Target, a MoaD/ThiS family protein from an Anaerolineae bacterium (possibly a single domain of it): MAETDSITIRVRLGAGLVPKAGNPRLTVTLDADATVADLVSYLREQEPTLAHKLTVAIPMVAGQHAALSQLLQSGQEVALLMPVAGG

Starting nanobody: QVQLAESGGGLVQAGGSLRLSCAASGRTDSLETMGWFRQAPGKERDFVAGIDVDEDEPYYADSVKGRFTITRDNYKNTLYLQMDSLKPEDTAVYYCKGSYYNERIPEFESVWGQGTLVTVSS

This is the structural model for those sequences.
């Protein structure tokens, strides 16, 4: 069997990104060395009409703000939340 | 169960203007975004302009900023693309797209219209 060259990431989109769907969840397959930035880039390519929001979204892993350079591990959940605008 | 129907395409001279319409019907309340894409012969379908349905906030590809204007009429569920200062390189089939979350799958799905041809002659 071929070695594992990909990872599977569970993505939760915050209501500010997709207010009608109420925090939808997605599953994304990425290369095994993918970063948070790679995940965001993938989603921007898949949904170009959301790209402007995805560019400013705050990625959260395990309840903490994740750096864009952070490596992902298969099975992780990444939440993408919109920054609070004017609070 | 959203249907999109484009209209307004045609032949126009460079420097001219054209307005495209995209009528949405069916379960339109679930749409998160709507947008316009275009495909020139032999090329990939490229993003042109989009709008967040709730916020009514437009977003444009760099190649059309300042020339194209996307708007939406909530009462008619119709998306418009006003295209000004048209160039021959704007020649393409223009497609209306809507995006929504399908919780049954689950994933985002796109719905597309059939397309409307815009030809810009020099």
């Amino acid at each position: 069997m071929a070695e594992t060259d990909s990872i599977t990431i569970r993505v939760r989109l915050g209501a500010g990104l997709v207010p009608k769907a109420g925090n939808p969840r997605l599953t994304v397959t990425l290369d095994a060395d993918a970063t948070v930035a790679d995940l965001v880039s993938y989603l921007r390519e898949q949904e170009p009409t959301l790209a402007h929001k995805l560019t400013v979204a705050i990625p959260m892993v395990a309840g903490q703000h994740a750096a864009l350079s952070q490596l992902l591990q298969s099975g992780q959940e990444v939440a993408l939340l919109m920054p609070v605008a004017g609070g | 169960q959203v249907q999109l129907a484009e209209s307004g395409g045609g032949l126009v001279q460079a420097g001219g203007s054209l307005r495209l319409s995209c009528a949405a019907s069916g379960r339109t309340d679930s749409l998160e975004t709507m947008g316009w894409f275009r495909q020139a012969p032999g090329k990939e379908r490229d993003f042109v302009a989009g709008i967040d349905v709730d916020e009514d906030e437009p977003y444009y590809a760099d190649s059309v900023k300042g020339r194209f204007t996307i708007t939406r009429d909530n009462y008619k569920n119709t998306l418009y693309l006003q295209m000004d200062s048209l160039k021959p390189e704007d020649t393409a089939v223009y497609y209306c797209k809507g995006s929504y979350y399908n919780e049954r799958i689950p994933e985002f799905e796109s719905v597309w219209g059939q397309g409307t041809l815009v030809t810009v002659s020099s």

The site included strand residues Leu13 and Arg25 to Thr27 of the target, a loop and helix stretch from Gly16 to Pro24, and another from Gln46 to Lys53. Numbering runs sequentially along each chain, without an antibody scheme. Nothing here was measured: every structure and every effect on binding was computed. Each trial was made on, and compared with, the best design so far, and only beneficial trials were carried forward.

## Trial 1: Y101F

Y101F, in the binder's CDR3, was predicted to be beneficial and was kept. The starting nanobody had no reliable placement on the target, whereas Phe101 settled against target Leu13, Ala21, Pro24 and Leu26. This nonpolar patch plausibly suited a ring without a hydroxyl, which is costly to withdraw from water.

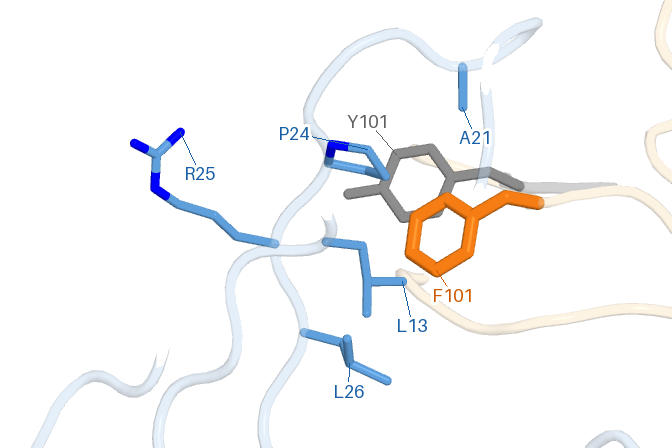
Y101F beside target Leu13, Ala21, Pro24, Arg25 and Leu26, with the old side chain gray, the new one orange and the target blue. Dashes in these pictures mark polar contacts in a single prediction; the discussion ignores those that don't recur across predictions.

## Trial 2: P106A and E107D

Together, the CDR3 edits P106A and E107D were predicted to boost binding, and both were retained. Binder Pro106 had rested on target Leu26; Ala106 only grazed it and Arg25. Asp107 brushed Leu26, where Glu107 had lacked a consistent partner, and binder Phe101 left target Leu13. These thinner contacts did not explain the gain.

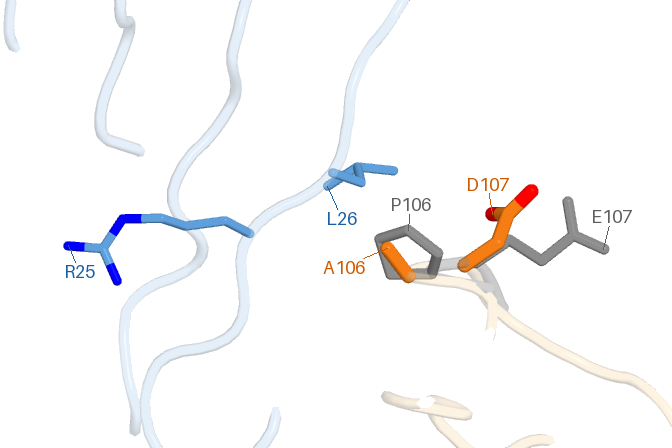
P106A and E107D with target Arg25 and Leu26.

## Trial 3: F101Y and A106P

Reverting two positions with F101Y and A106P was predicted to be deleterious. Binder Tyr101 kept phenylalanine's contacts and added packing on target Arg25 and a hydrogen bond to its backbone. Position 106 remained marginal, while binder Phe108 reached target Leu26. The added contacts may not have repaid the cost of burying a hydroxyl, although the proline could also have contributed.

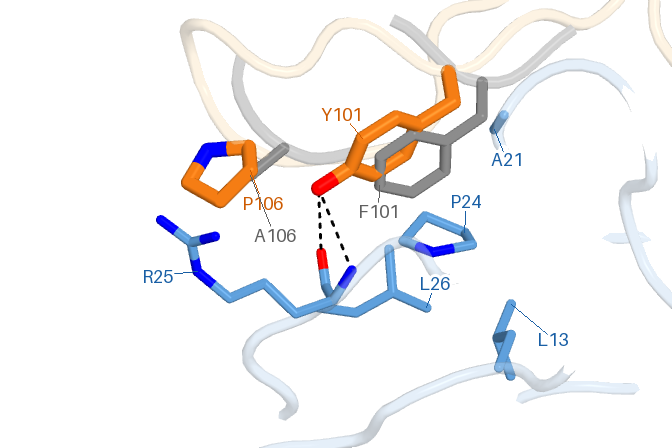
F101Y and A106P near target Leu13, Ala21, Pro24, Arg25 and Leu26.

## Trial 4: Y59K

Y59K, in CDR2, was predicted to diminish binding. Binder Tyr59 had lain against target His52, but Lys59 merely skimmed Pro48, Thr49 and Ala51. Binder Asp54 switched its salt bridge from target Lys20 to Lys53, and binder Thr33 and Phe37 lost contacts with target Thr49 and Pro48. In this setting, the rearrangement apparently cost more than it returned.

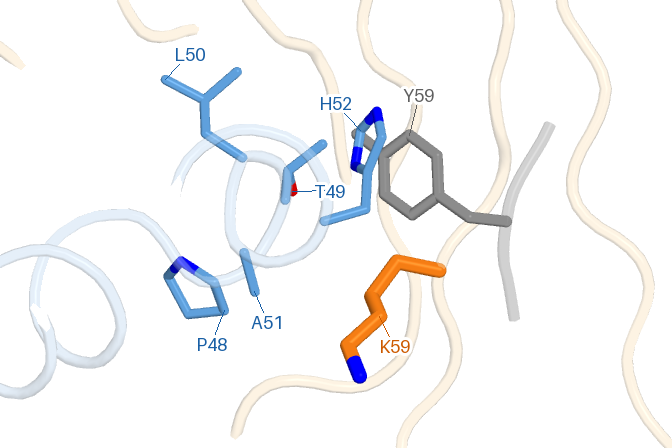
Y59K alongside target Pro48 to His52.

## Trial 5: D29S, E55D and Y100W

The combination of D29S, E55D and Y100W was predicted to be deleterious. Binder position 29 stayed at the fringe of target Lys20, and neither ring at 100 found a lasting partner. The shorter Asp55 lost glutamate's salt bridge to target Lys53, and binder Asp54 lost its bridge to Lys20. Weaker charge pairing was a plausible cause.

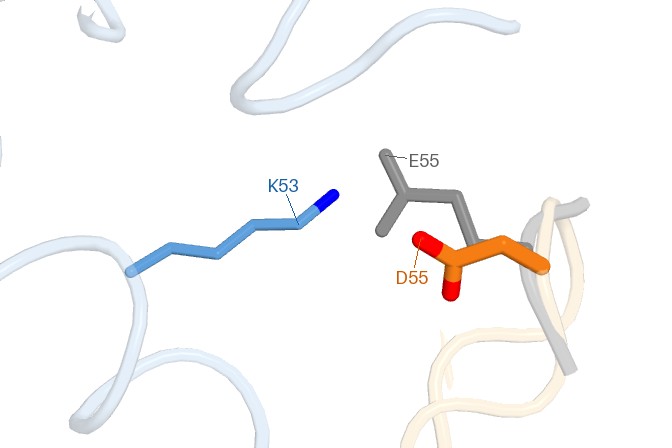
E55D with target Lys53.

## Trial 6: K97N, E103G and F108L

Predicted binding was sharply diminished by K97N, E103G and F108L, all in CDR3. Binder Lys97 had paired with target Glu47, Glu103 had grazed Ala21, and Phe108 had nestled among Leu13, Val18, Glu47 and Leu50. The variant could not be placed reliably, perhaps because a charge pair and a large hydrophobic contact disappeared together.

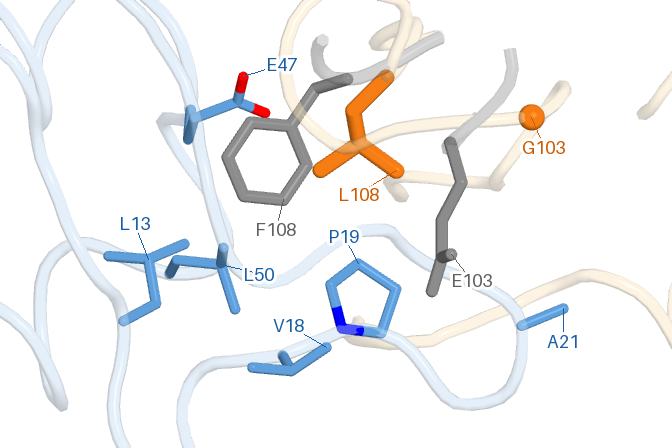
F108L and E103G near target Leu13, Val18, Ala21, Glu47 and Leu50.

## Trial 7: E55D, Y59K and E103R

E55D, Y59K and E103R were predicted to boost binding greatly, and all three joined the best design so far. Binder Asp55 traded the salt bridge with target Lys53 for a hydrogen bond to His52. Lys59 lay on target Thr49, while binder Asp52 and Glu57 took over packing on His52, and Asp54 moved its bridge from Lys20 to Lys53. Where Glu103 had only brushed target Ala21, Arg103 packed against it and hydrogen-bonded to its backbone, as a long donor side chain can.

Two of these edits had appeared in deleterious trials, so the arginine or the combination may have mattered; neither explanation was isolated.

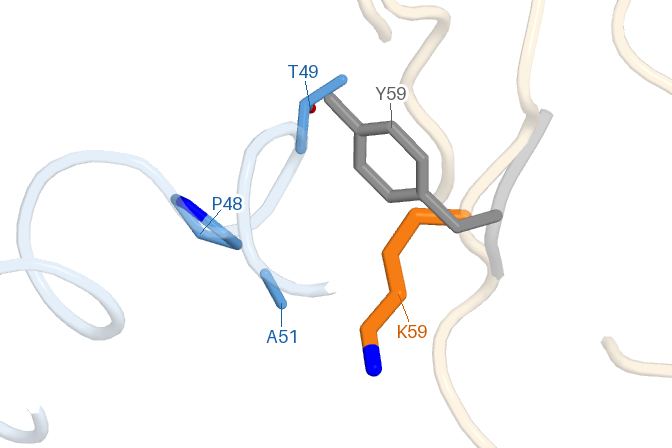
Y59K with target Pro48, Thr49 and Ala51, the old binder laid onto the new pose.

## Trial 8: L31A

L31A, in CDR1, was predicted to be strongly deleterious. Binder Leu31 had scarcely reached target Lys20, yet the alanine variant had no dependable binding mode. So small a contact could not explain this; leucine may have supported the loop's shape.

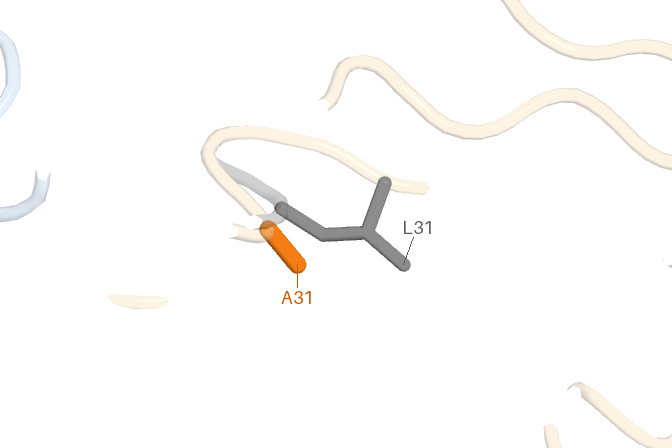
L31A, with the variant laid onto the earlier pose and no target residue close enough to draw.

## Trial 9: D29S and S30F

Pairing D29S with S30F was predicted to diminish binding severely. The backbone of binder Asp29 had hydrogen-bonded to target Lys20, with Ser30 at the edge of that residue. No reliable pose remained. Serine has the same backbone groups, so altered loop shape or lost charge attraction seemed the likelier cause.

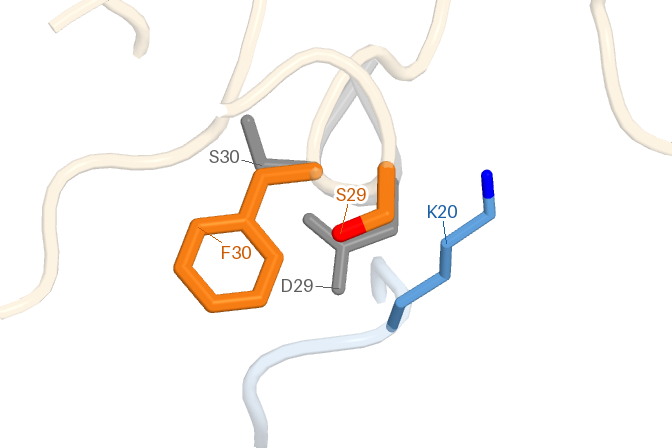
D29S and S30F beside target Lys20.

## Trial 10: T33A, G50E and D52S

A large deleterious effect was predicted for T33A, G50E and D52S. Binder Thr33 had rested on target Thr49 and Leu50, and Gly50 had just reached Thr49. Binder Asp52 had packed and hydrogen-bonded with target His52 and formed a salt bridge with Lys53. The variant's position was uncertain, possibly through lost packing, lost charge or crowding at the glycine.

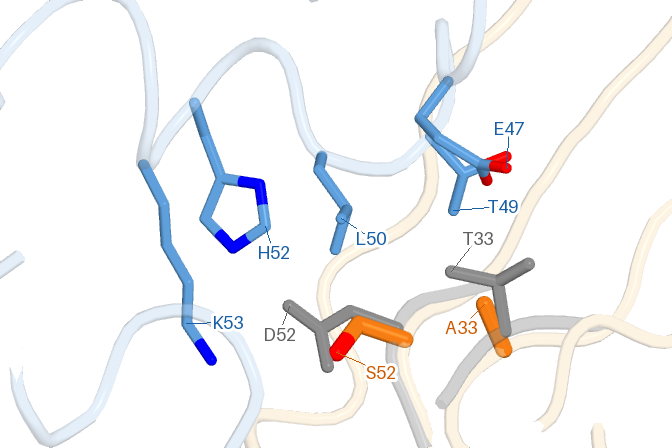
D52S and T33A on the earlier pose, with target Glu47, Thr49, Leu50, His52 and Lys53.

## Trial 11: S30F

On its own, S30F was predicted to be highly deleterious. Like serine, binder Phe30 hardly met target Lys20. Farther away, binder Asp52 and Glu57 let go of target His52, despite new packing on Pro19, Thr49 and Leu50. The bulky ring seemed to unsettle the interface without finding a surface to cover.

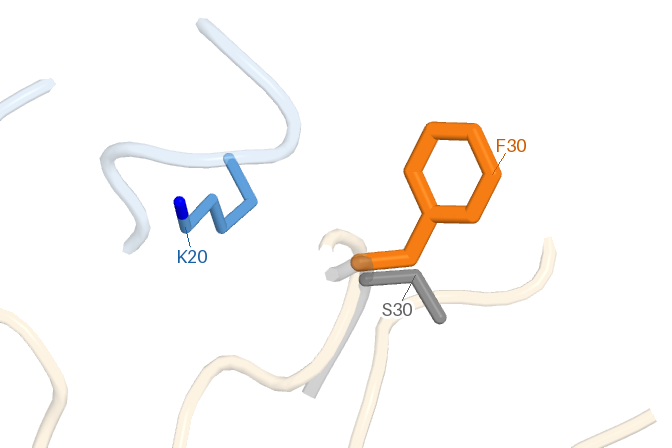
S30F next to target Lys20.

## Trial 12: T33V, I51T and R103V

T33V, I51T and R103V were predicted to diminish binding markedly, and no dependable pose emerged. Binder Thr33 had contacted target Thr49 and Leu50, while Ile51 had only skirted Thr49. Valine at 103 could not supply arginine's side-chain hydrogen bond to the backbone of target Ala21, one possible cause among three edits.

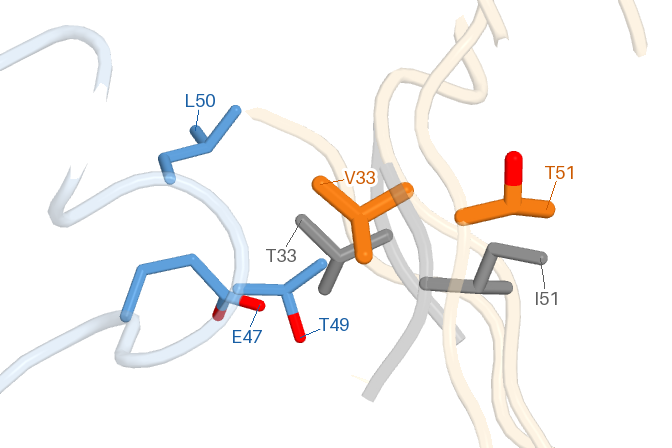
T33V and I51T near target Glu47, Thr49 and Leu50.

## Trial 13: E32K, D52S and F108Y

The prediction for E32K, D52S and F108Y was strongly deleterious, with no trustworthy placement. Binder Glu32 had packed on target Val18 and Lys20 and accepted backbone hydrogen bonds from Lys20 and Ala21, a role lysine's side chain cannot fill. Ser52 lacked the charge that had paired with target Lys53, and Tyr108 brought a hydroxyl to phenylalanine's largely nonpolar niche. Any of these might have contributed.

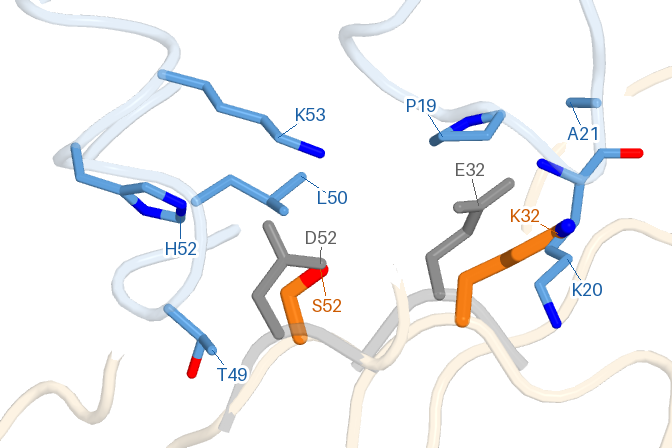
D52S and E32K on the earlier pose, with target Pro19 to Ala21, His52 and Lys53.

## Trial 14: F101V, R103K and F108I

Binding was predicted to diminish with F101V, R103K and F108I. Binder Lys103 preserved arginine's contacts with target Ala21, and Val101 exchanged target Leu26 for Val18. Ile108 left target Leu13, Val18 and Leu50, lying on Leu26 and Glu47 with a backbone hydrogen bond to Gln46. Binder Asp52 also released target His52. Smaller branched side chains probably filled this surface less well than rings.

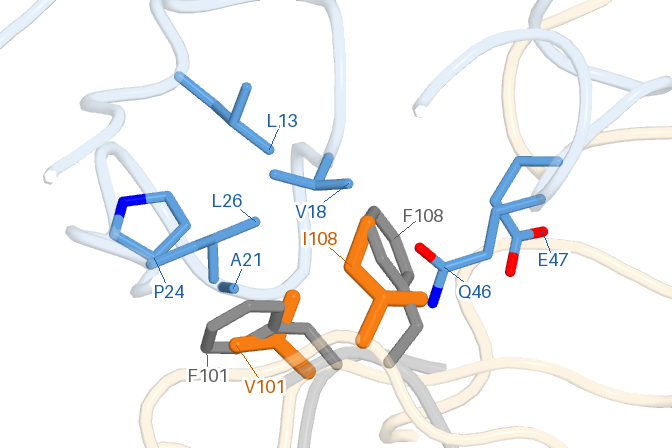
F108I and F101V among target Leu13, Val18, Ala21, Pro24, Leu26, Gln46 and Glu47.

## Trial 15: E57L and F101L

E57L with F101L was predicted to be very deleterious. Binder Leu101 retained phenylalanine's partners, but Leu57 barely reached target His52, on which glutamate had packed. Binder Asp29 lost its hydrogen bond to target Lys20, while new contacts formed with Leu26, Thr27 and Glu47. The size of the loss was not evident from these exchanges.

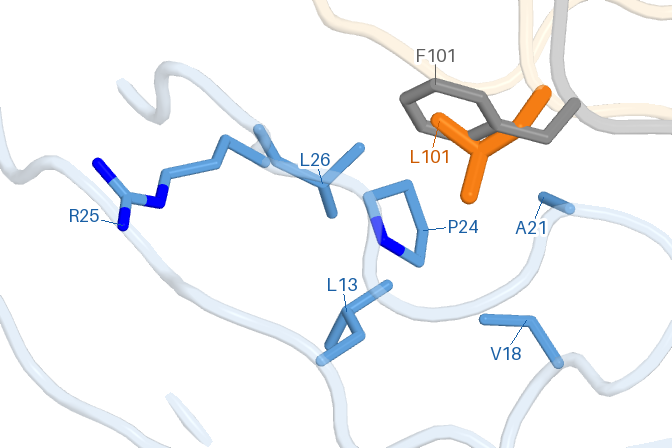
F101L with target Leu13, Val18, Ala21 and Pro24 to Leu26.

## Trial 16: F108L

The single edit F108L was predicted to diminish binding greatly. Binder Phe108 had spanned target Leu13, Val18, Glu47 and Leu50; leucine packed only on Leu26. Binder Asp52 and Glu57 also lost their grip on target His52. Hydrophobicity alone thus seemed insufficient, and the ring's breadth may have held the whole pose in register.

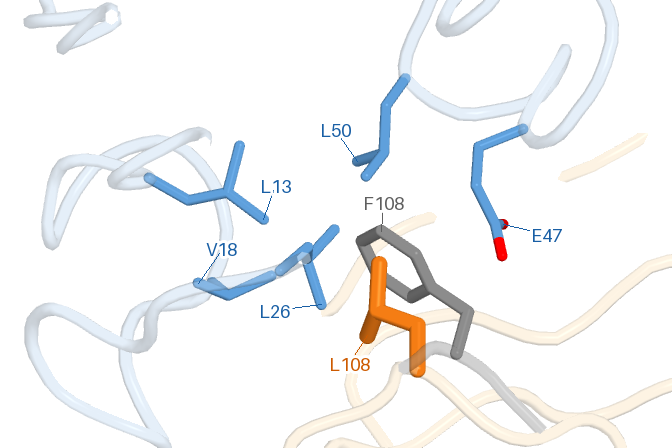
F108L amid target Leu13, Val18, Leu26, Glu47 and Leu50.

## Trial 17: D29S and Y100W

For D29S with Y100W, the predicted effect was severely deleterious. Binder Ser29 lost the backbone hydrogen bond to target Lys20, and Trp100, like tyrosine, had no stable contact. The pose shifted: binder Glu32 left target Val18 and Lys20, and Thr33 met Glu47. Either edit could have dislodged CDR1.

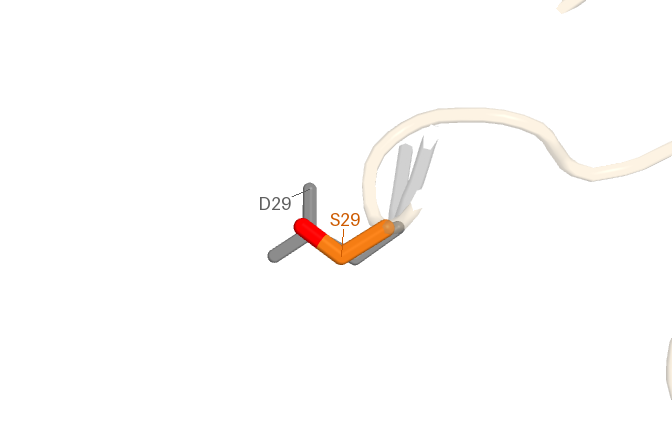
D29S, with the old binder laid onto the new pose and no target residue near enough to draw.

## Trial 18: S30F and Y100W

Combining S30F and Y100W was predicted to diminish binding steeply, leaving no reliable pose. Binder Ser30 had only grazed target Lys20, and Tyr100 had no regular partner. Direct contacts explained little, though the result agreed with that of S30F alone.

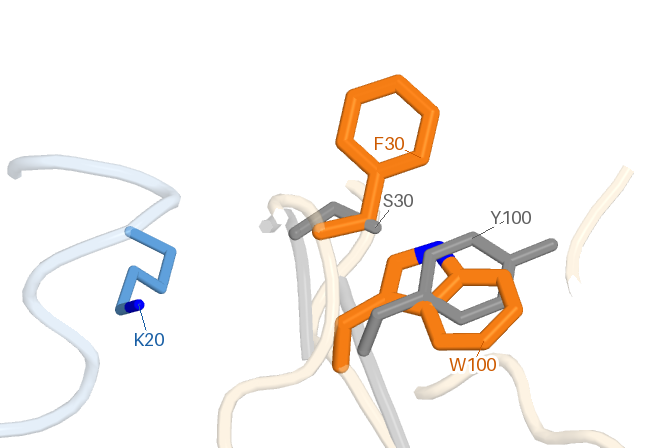
S30F and Y100W on the earlier pose, with target Lys20.

## Trial 19: G50L and S99G

G50L and S99G were predicted to be heavily deleterious, and the binding mode became uncertain. Leucine may have crowded the spot where binder Gly50 just met target Thr49. Glycine at 99 removed the hydroxyl of a serine that had hydrogen-bonded to target Glu47, and may have loosened CDR3.

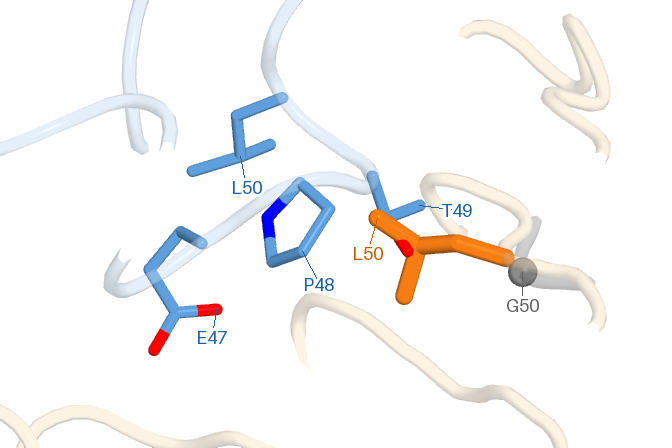
G50L on the earlier pose, with target Glu47 to Leu50.

## What the predictions favored

The best design overall came from trial 7 and carried E55D, Y59K, Y101F, E103R, P106A and E107D. It had a confidently modelled interface and was predicted to bind far better than the start.

Final nanobody: QVQLAESGGGLVQAGGSLRLSCAASGRTDSLETMGWFRQAPGKERDFVAGIDVDDDEPKYADSVKGRFTITRDNYKNTLYLQMDSLKPEDTAVYYCKGSYFNRRIADFESVWGQGTLVTVSS

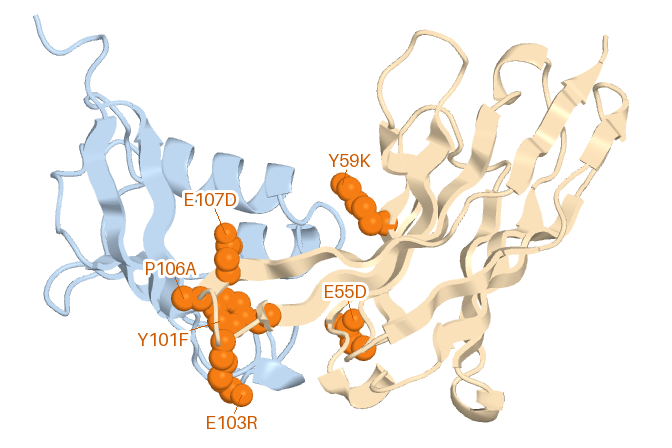
The final complex, with the target pale blue, the binder pale orange and side chains differing from the start as orange spheres.

The predictions favored two phenylalanines on the target's nonpolar surface: binder Phe101 against Ala21, Pro24 and Leu26, and Phe108 against Leu13, Val18, Leu50 and neighboring Glu47. The target backbone at Lys20 and Ala21 suited an acceptor at binder position 32 and a long donor at 103, with the main chain of binder Asp29 also holding Lys20. Target His52 and Lys53 were met by an acidic CDR2, comprising Asp52, Asp54, Asp55 and Glu57. Binder Thr33, Phe47 and Lys59 covered target Pro48 to Leu50, and Ser99 offered a hydrogen bond to Glu47.

Single edits argued against tyrosine at binder position 101, leucine at 108, a bulky ring at 30 and trimming Leu31, while Lys59 was favored only alongside Asp55 and Arg103. Less directly, combined edits argued against removing the acids at 29, 32, 52 and 57, enlarging Gly50 or placing tryptophan at 100.